The target is DNA-directed RNA polymerase subunit M from the Terrabacteria group.

Target sequence: MLKIFICPQCYNFRIVSRKPDATCFHCGSSLNKCNLEYIEYMNMSEEERISFKEDYKKRMKLYKDKLDHMLQDKPLNDRT

Starting antibody Fv, numbered sequentially along each chain: VH: QITLKESGPTLVKPTQTLTLTCTVSGFSLTSDSVHWIRQPPGKALEWLGVIFHNGKLEYNAAFMSRLTITKDNSKNQVVLTMNNMDPVDTATYYCARIDVKIMYFAYWGQGTLVTVSS VL: DIQMTQSPSSLSASVGDRVTITCKASQDIIKYLAWYQQKPGKAPKLLIYDTDKRATGVPDRFSGSGYGTDFTFTISSLQPEDIATYFCQQQDEAPLTFGQGTKLEIK

Structure prediction before any mutation:
Amino acid sequence: MLKIFICPQCYNFRIVSRKPDATCFHCGSSLNKCNLEYIEYMNMSEEERISFKEDYKKRMKLYKDKLDHMLQDKPLNDRT
Amino acid sequence: QITLKESGPTLVKPTQTLTLTCTVSGFSLTSDSVHWIRQPPGKALEWLGVIFHNGKLEYNAAFMSRLTITKDNSKNQVVLTMNNMDPVDTATYYCARIDVKIMYFAYWGQGTLVTVSS
Amino acid sequence: DIQMTQSPSSLSASVGDRVTITCKASQDIIKYLAWYQQKPGKAPKLLIYDTDKRATGVPDRFSGSGYGTDFTFTISSLQPEDIATYFCQQQDEAPLTFGQGTKLEIK
Repeated sequence: MLKIFICPQCYNFRIVSRKPDATCFHCGSSLNKCNLEYIEYMNMSEEERISFKEDYKKRMKLYKDKLDHMLQDKPLNDRT
Repeated sequence: QITLKESGPTLVKPTQTLTLTCTVSGFSLTSDSVHWIRQPPGKALEWLGVIFHNGKLEYNAAFMSRLTITKDNSKNQVVLTMNNMDPVDTATYYCARIDVKIMYFAYWGQGTLVTVSS
Repeated sequence: DIQMTQSPSSLSASVGDRVTITCKASQDIIKYLAWYQQKPGKAPKLLIYDTDKRATGVPDRFSGSGYGTDFTFTISSLQPEDIATYFCQQQDEAPLTFGQGTKLEIK
């Protein structure tokens, strides 16, 4: 079954069939599975694929910012 | 302009260690990877390995026991070291870079022929 | 490792001819195939990537097609400057592997 993956560093798509732990050939990052079915991806225009990448990039930035916030030793309010 | 250029000895004796340097320009080794690929005379190209921007390495298993890739980001240099050279290792050695927009080898050095003989 | 087998090994054609070269992968590589041109003493030049996409600056007489294991490279009207060796490369999985090449000559 073909799955659509994306590099979390360079945001290039990759179709994956055999090696779900594949890495990006440009940056060596582990690839992340997209919420895209293969048929949906194949029917997308280049503009739609660019839009998906930009949305993904924004979501990853929000995730990284949220993670950075959690790793700051914010005053845990851990009155507990 | 993105360029890569291989340099090093052109003649190596059997059992010796080959050291080749790839000098890059027009991009940063802190943001891009460099691959090593060789071509024996009249034969297919062989992918040797890659050093990624963060220093992570991947080697072709066929060469892994004799192959080391290192880099110096500030000098724009990537170094290939291959131990225990044999006449079958005679080849043109290339360094190459993937174009991140297309994810294929769009940038190649000119190559350097290394001959392994007594 | 994925083996890439090209045919023919060599080929002679006239200016203006349509030239076709094939590449067969030993296992399904989806669309992850590139075609390169290499002239004697020179580095490879990328012509086609992702099976059918032309690299920047590559004339439209060069094209590719295929999917899975069987791939085709075509020059629609051969020009004198197209004398070279052509080879395919799979980029589906490491180690990245290359076809043995097809030497193209002009009659």

All structures and shifts in binding here come from computation, not from measurement.

What does heavy-chain F52W do in CDR-H2? Predicted binding is far weaker. The original phenylalanine rests against target F25, H26, C27 and G28, whereas the tryptophan variant cannot be placed on the target with confidence. Tryptophan is the larger ring system, but there are no new contacts to show why it fares badly in this sequence. The starting design remains the baseline.

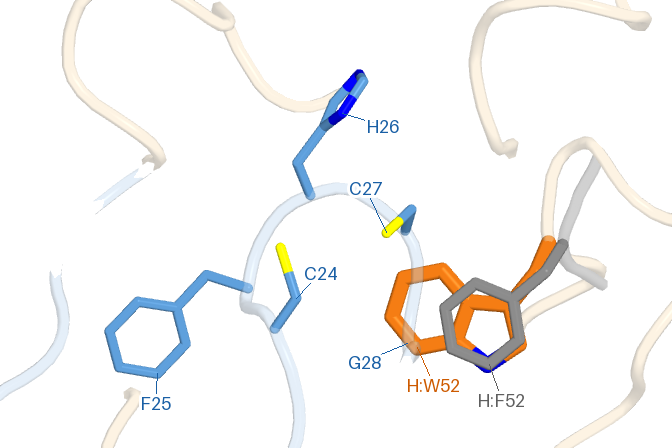
Heavy-chain F52W, with the old side chain in gray, the new one in orange, and target C24, F25, H26, C27 and G28 in blue. Only one of the repeated predictions is pictured each time, with dashes for its possible hydrogen bonds; the text follows the consensus of the predictions, so the two can differ.

How about heavy-chain S31D + H53P with light-chain E93D? The set is predicted to be neutral and is not kept. Heavy-chain position 31 only grazes target H26 either way, and proline leans on target C27 as histidine did. In CDR-L3, the shorter aspartate keeps the salt bridge to target K19 but loses the one to R18. Heavy-chain E58 also loses its hydrogen bond to target T23, and light-chain Q27 its contact with R18, at no apparent net cost.

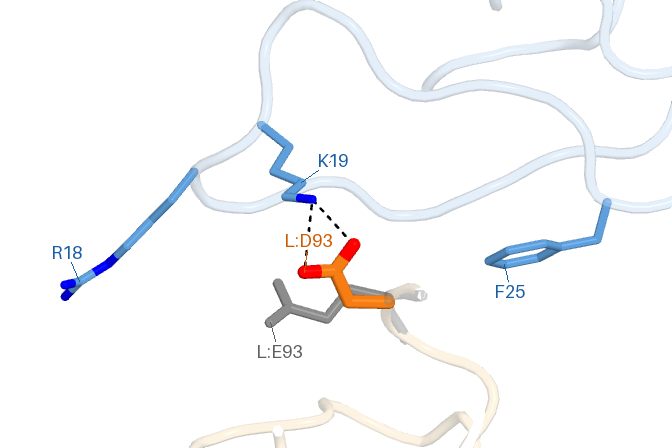
Light-chain E93D beside target R18, K19 and F25.

What happens with heavy-chain F52I + K56Y + V100Y? This variant is expected to be a much weaker binder, so it is dropped. Besides removing the ring at 52, it replaces a lysine that hydrogen-bonds to the backbone of target G28 and a CDR-H3 valine nestled against target C10 and H26. No reliable complex emerges, and the blame cannot be divided among the changes.

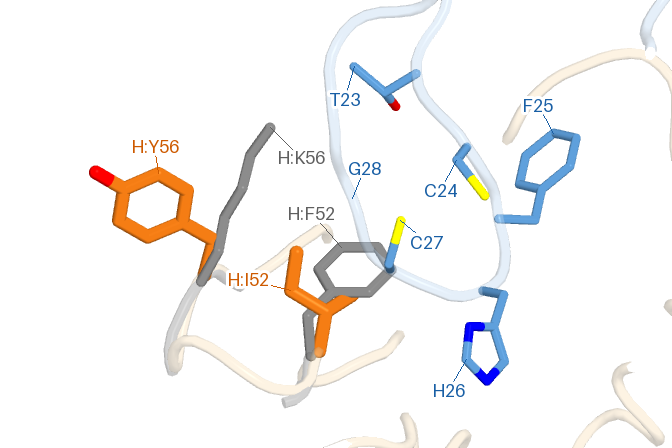
Heavy-chain F52I + K56Y overlaid on the baseline pose, near target T23 through G28.

And heavy-chain F52L alone? It is predicted to be strongly deleterious, and the baseline stands. Leucine is still hydrophobic, yet the model finds no convincing way for it to bind. A plausible inference is that the target's F25 to G28 loop prefers a flat aromatic face to a branched side chain.

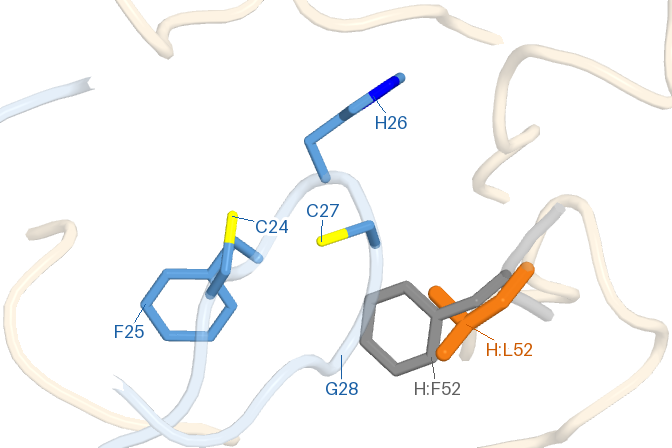
Heavy-chain F52L next to target C24 through G28.

Where does heavy-chain S33E + E58D with light-chain Y32R lead? To far weaker predicted binding, so the step is discarded. In the baseline, heavy-chain S33 and E58 hydrogen-bond to the target's H26 backbone and T23 respectively, while light-chain Y32 lies against target R14 and I15. Putting an arginine beside R14 could cause repulsion, but with several changes and no dependable structure, that is a guess.

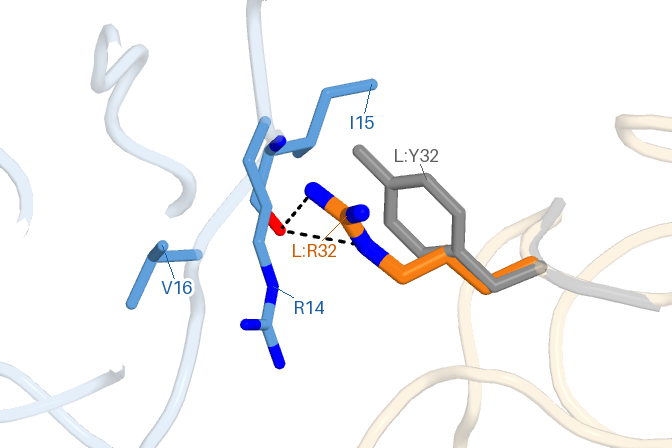
Light-chain Y32R with target R14, I15 and V16.

What comes of heavy-chain M103Q with light-chain K31I + D52S? The modelled interface improves, and this becomes the baseline. In CDR-H3, glutamine keeps methionine's contact with target N12 but gives up H26. Light-chain I31 sits against target I15 as the lysine did, and light-chain position 52 has no lasting contact before or after.

An amide beside asparagine and a hydrocarbon beside isoleucine are sensible pairings, though no single change can take the credit. The contacts do not really explain the gain, since heavy-chain F52 and E58 and light-chain Q27 let go of target F25, T23 and R18 respectively.

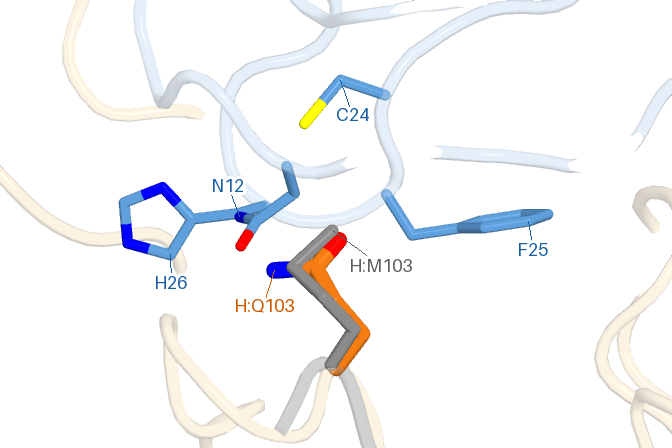
Heavy-chain M103Q near target N12, C24, F25 and H26.

How does heavy-chain F52W behave on this baseline? Predicted binding is essentially unchanged, so phenylalanine stays. Tryptophan covers target H26, C27 and G28 and also reaches F25, while heavy-chain K56 loses its hydrogen bond to target G28. A change that was very costly in the starting sequence is tolerated here, so its effect depends on the rest of the antibody.

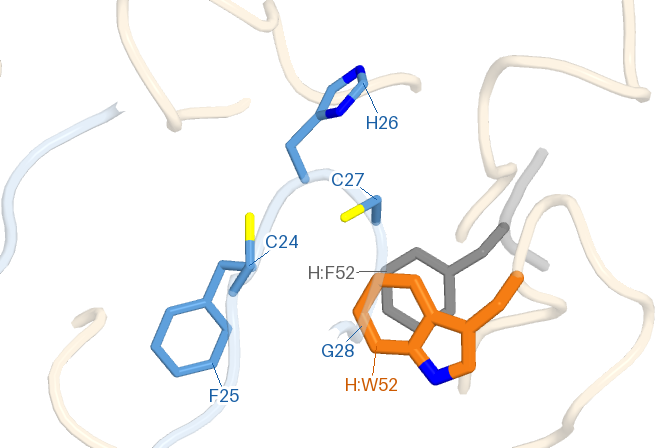
Heavy-chain F52W against target C24 through G28.

What about heavy-chain D32S + S33R + K56Y? The variant is predicted to bind far worse and is set aside. All three original residues hydrogen-bond to one target loop: D32 to H26, S33 to the H26 backbone and K56 to the G28 backbone. Losing the aspartate or crowding the loop with larger side chains may be responsible, but the variant's placement is too uncertain to tell.

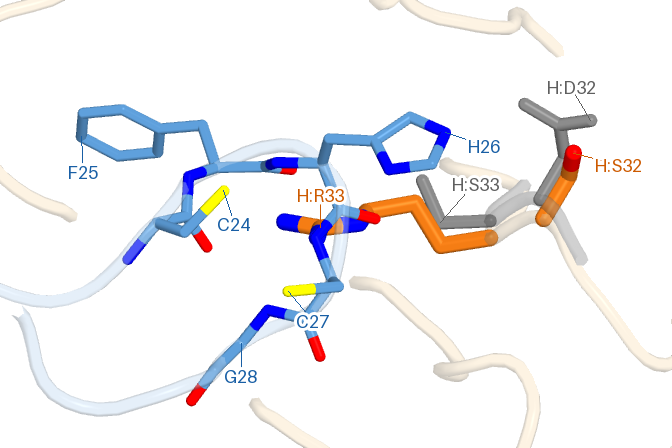
Heavy-chain D32S + S33R superimposed on the baseline pose, with target C24 through G28.

Does light-chain D28Q in CDR-L1 make a difference? It is predicted to be neutral and is not carried forward. The backbone hydrogen bond between this position and target R18 disappears, leaving glutamine without a steady partner, while light-chain E93 settles against target K19. The bond to R18 appears dispensable.

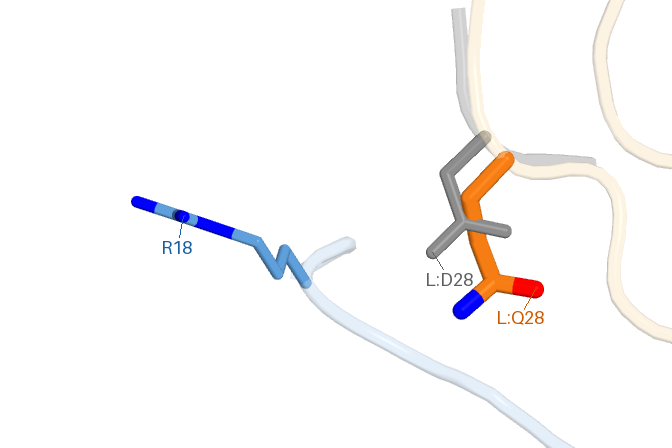
Light-chain D28Q and target R18.

What follows from heavy-chain D32Y + V100H with light-chain Q91D? The modelled interface deteriorates sharply, and the baseline holds. The heavy-chain changes put rings in place of two smaller residues that meet target H26. The light-chain change puts a charge where glutamine lay against target F25. Any of these could be a poor fit, and there is no trustworthy complex to separate them.

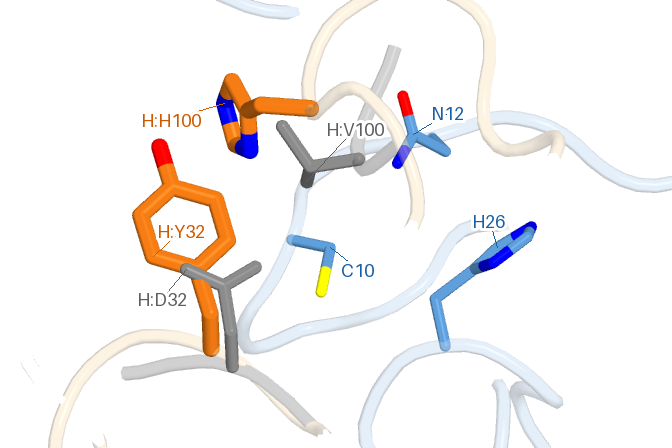
Heavy-chain D32Y + V100H around target C10, N12 and H26.

How does light-chain D28L fare? It is expected to bind about as well as the baseline, which is retained. Leucine preserves the backbone hydrogen bond to target R18, a bond that needs no charged side chain. With aspartate, glutamine and leucine performing alike, this position seems to have little preference.

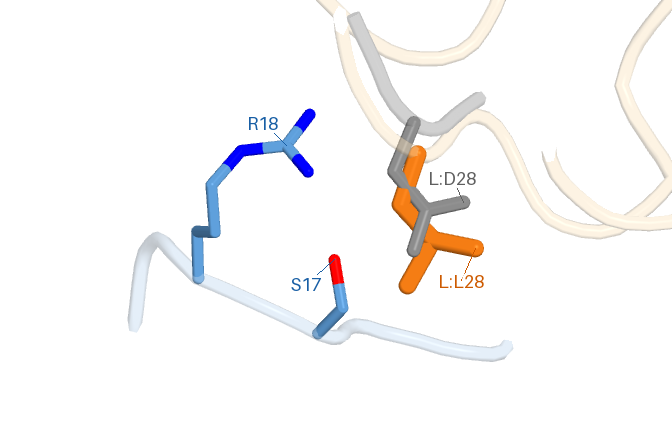
Light-chain D28L beside target S17 and R18.

What is the effect of heavy-chain H35F + K101T with light-chain Y32A? Predicted binding is much weaker, and none of the changes is kept. Heavy-chain H35 and K101 only brush target F25 and N12 respectively. Light-chain Y32 does more, covering target R14 and I15 and hydrogen-bonding to the I15 backbone. Cutting it back to alanine is the natural suspect, although this step neither isolates it nor yields a credible structure.

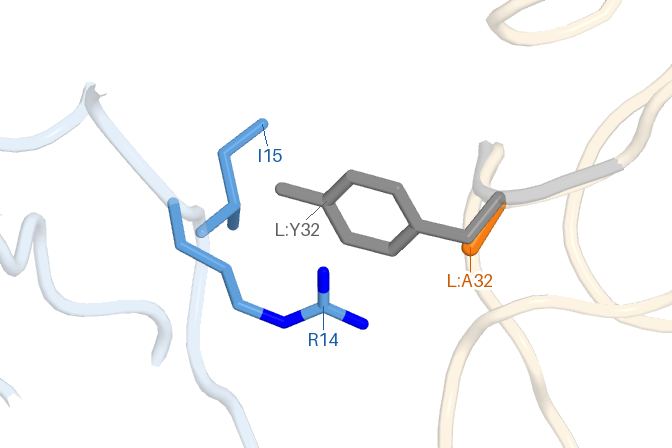
Light-chain Y32A laid over the baseline pose, with target R14 and I15.

What if heavy-chain F52W is combined with light-chain I30F + Q91D? The combination is predicted to be highly deleterious and is dropped. No clear binding mode emerges. Since F52W alone is neutral on this baseline, the light-chain changes are probably involved: a bulkier ring where I30 meets target I15, or a carboxylate where Q91 meets target F25.

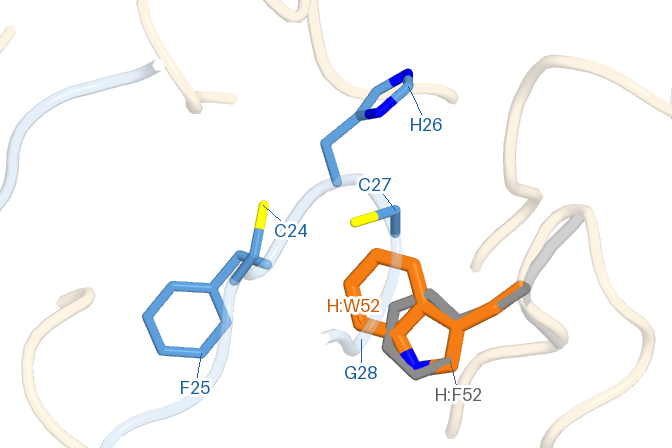
Heavy-chain F52W placed on the baseline pose, alongside target C24 through G28.

Where does heavy-chain F52Y land? Predicted binding holds level, so the baseline stays. Tyrosine lies against target H26, C27 and G28 just as phenylalanine does, and its hydroxyl gains no new bond. Its tolerance fits the idea that the ring is the useful part.

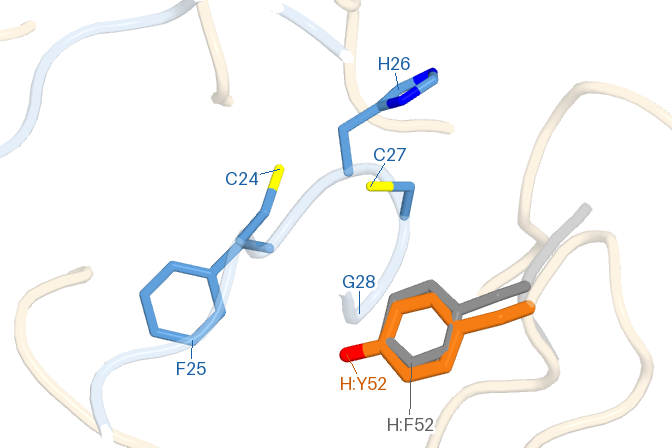
Heavy-chain F52Y facing target C24 through G28.

What does heavy-chain S33G do in CDR-H1? The variant is predicted to bind better and becomes the baseline. Glycine gives up serine's hydrogen bond to the backbone of target H26 and hardly meets that residue. However, heavy-chain I98 now presses against H26, and light-chain E93 against target K19. Removing the side chain may let the target loop seat more closely, with the added packing outweighing the lost bond.

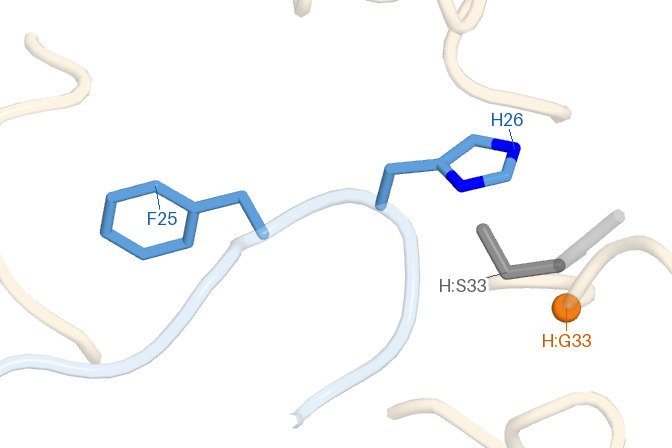
Heavy-chain S33G near target F25 and H26.

How about light-chain Q91V in CDR-L3? Predicted binding is weaker, so glutamine stays. Valine keeps both the backbone hydrogen bond to target R14 and the contact with F25. Elsewhere, heavy-chain I98 loses target F25, while light-chain I30 picks up target L2. The short, branched side chain perhaps disturbs how the two chains close around F25.

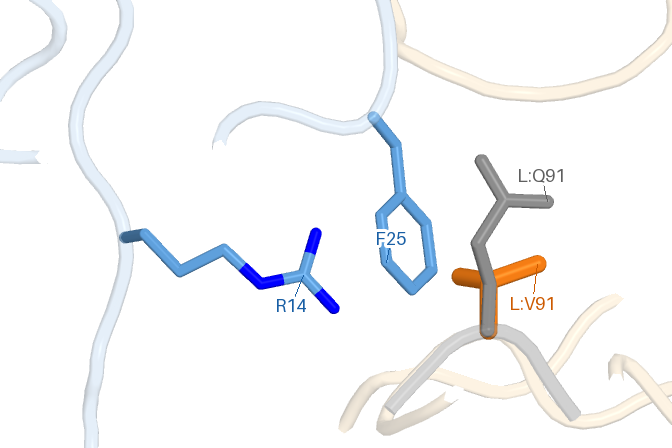
Light-chain Q91V with target R14 and F25.

And heavy-chain F52W, with glycine now at heavy-chain position 33? The change is predicted to be beneficial and is kept. Tryptophan touches the same target residues as phenylalanine, H26, C27 and G28, but the surroundings shift. Heavy-chain Q103 and light-chain Y32 gain contact with target F25 as light-chain L96 loses it. The hydrogen bonds from heavy-chain K56 to target G28 and from light-chain Q91 to target R14 also go.

Only S33G separates this step from the one in which tryptophan was neutral. The glycine may therefore leave room for the interface to settle around the larger ring.

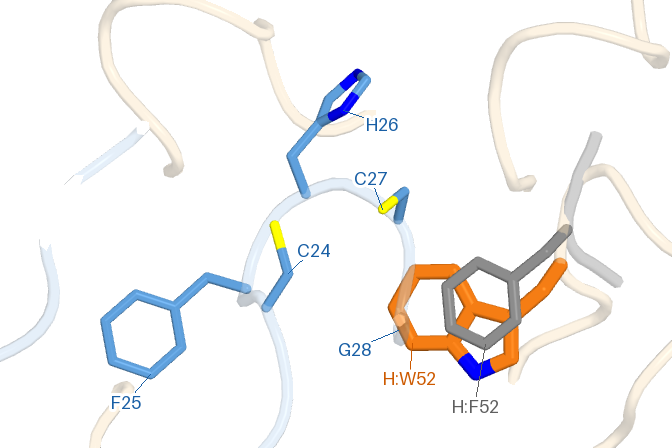
Heavy-chain F52W by target C24 through G28.

That last variant is the best design overall, carrying heavy-chain S33G + F52W + M103Q and light-chain K31I + D52S. It is expected to be a far stronger binder than the starting antibody, though its interface is modelled with only moderate confidence.

Final design: VH: QITLKESGPTLVKPTQTLTLTCTVSGFSLTSDGVHWIRQPPGKALEWLGVIWHNGKLEYNAAFMSRLTITKDNSKNQVVLTMNNMDPVDTATYYCARIDVKIQYFAYWGQGTLVTVSS VL: DIQMTQSPSSLSASVGDRVTITCKASQDIIIYLAWYQQKPGKAPKLLIYDTSKRATGVPDRFSGSGYGTDFTFTISSLQPEDIATYFCQQQDEAPLTFGQGTKLEIK

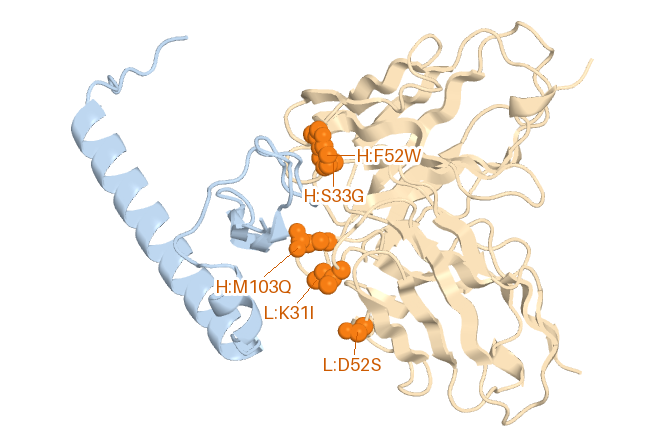
The whole final complex, with the target in pale blue, the binder in pale orange and the side chains that differ from the start as orange spheres.

The predictions favor a binder that wraps closely around the target's F25 to G28 loop. Heavy-chain position 52 does best with an aromatic ring over target H26, C27 and G28, and tryptophan comes out ahead only with glycine at heavy-chain 33. Target H26 also takes a hydrogen bond from heavy-chain D32 and hydrophobic packing from heavy-chain I98 and V100. Target F25 is surrounded by heavy-chain I98 and Q103 and light-chain Y32 and Q91, where glutamine is preferred to valine.

Along the target's N12 to I15 strand, the favored design uses a backbone hydrogen bond from heavy-chain V100, the aliphatic side chain of light-chain I30, and the ring and hydrogen bond of light-chain Y32. Acidic residues at light-chain 92 and 93 complement target R14 and K19. Light-chain K53 pairs with target E46, although it also sits near the like charge of target R49. Light-chain position 28 accepts quite different side chains.

The predictions argue against aliphatic replacements at heavy-chain 52. They also disfavor sets of changes that put large side chains at heavy-chain 32, 33, 56 or 100, remove light-chain Y32, or place aspartate at light-chain 91, though none of these is tested alone. Overall, they seem to reward a snug fit around target F25 and H26 more than the preservation of every hydrogen bond.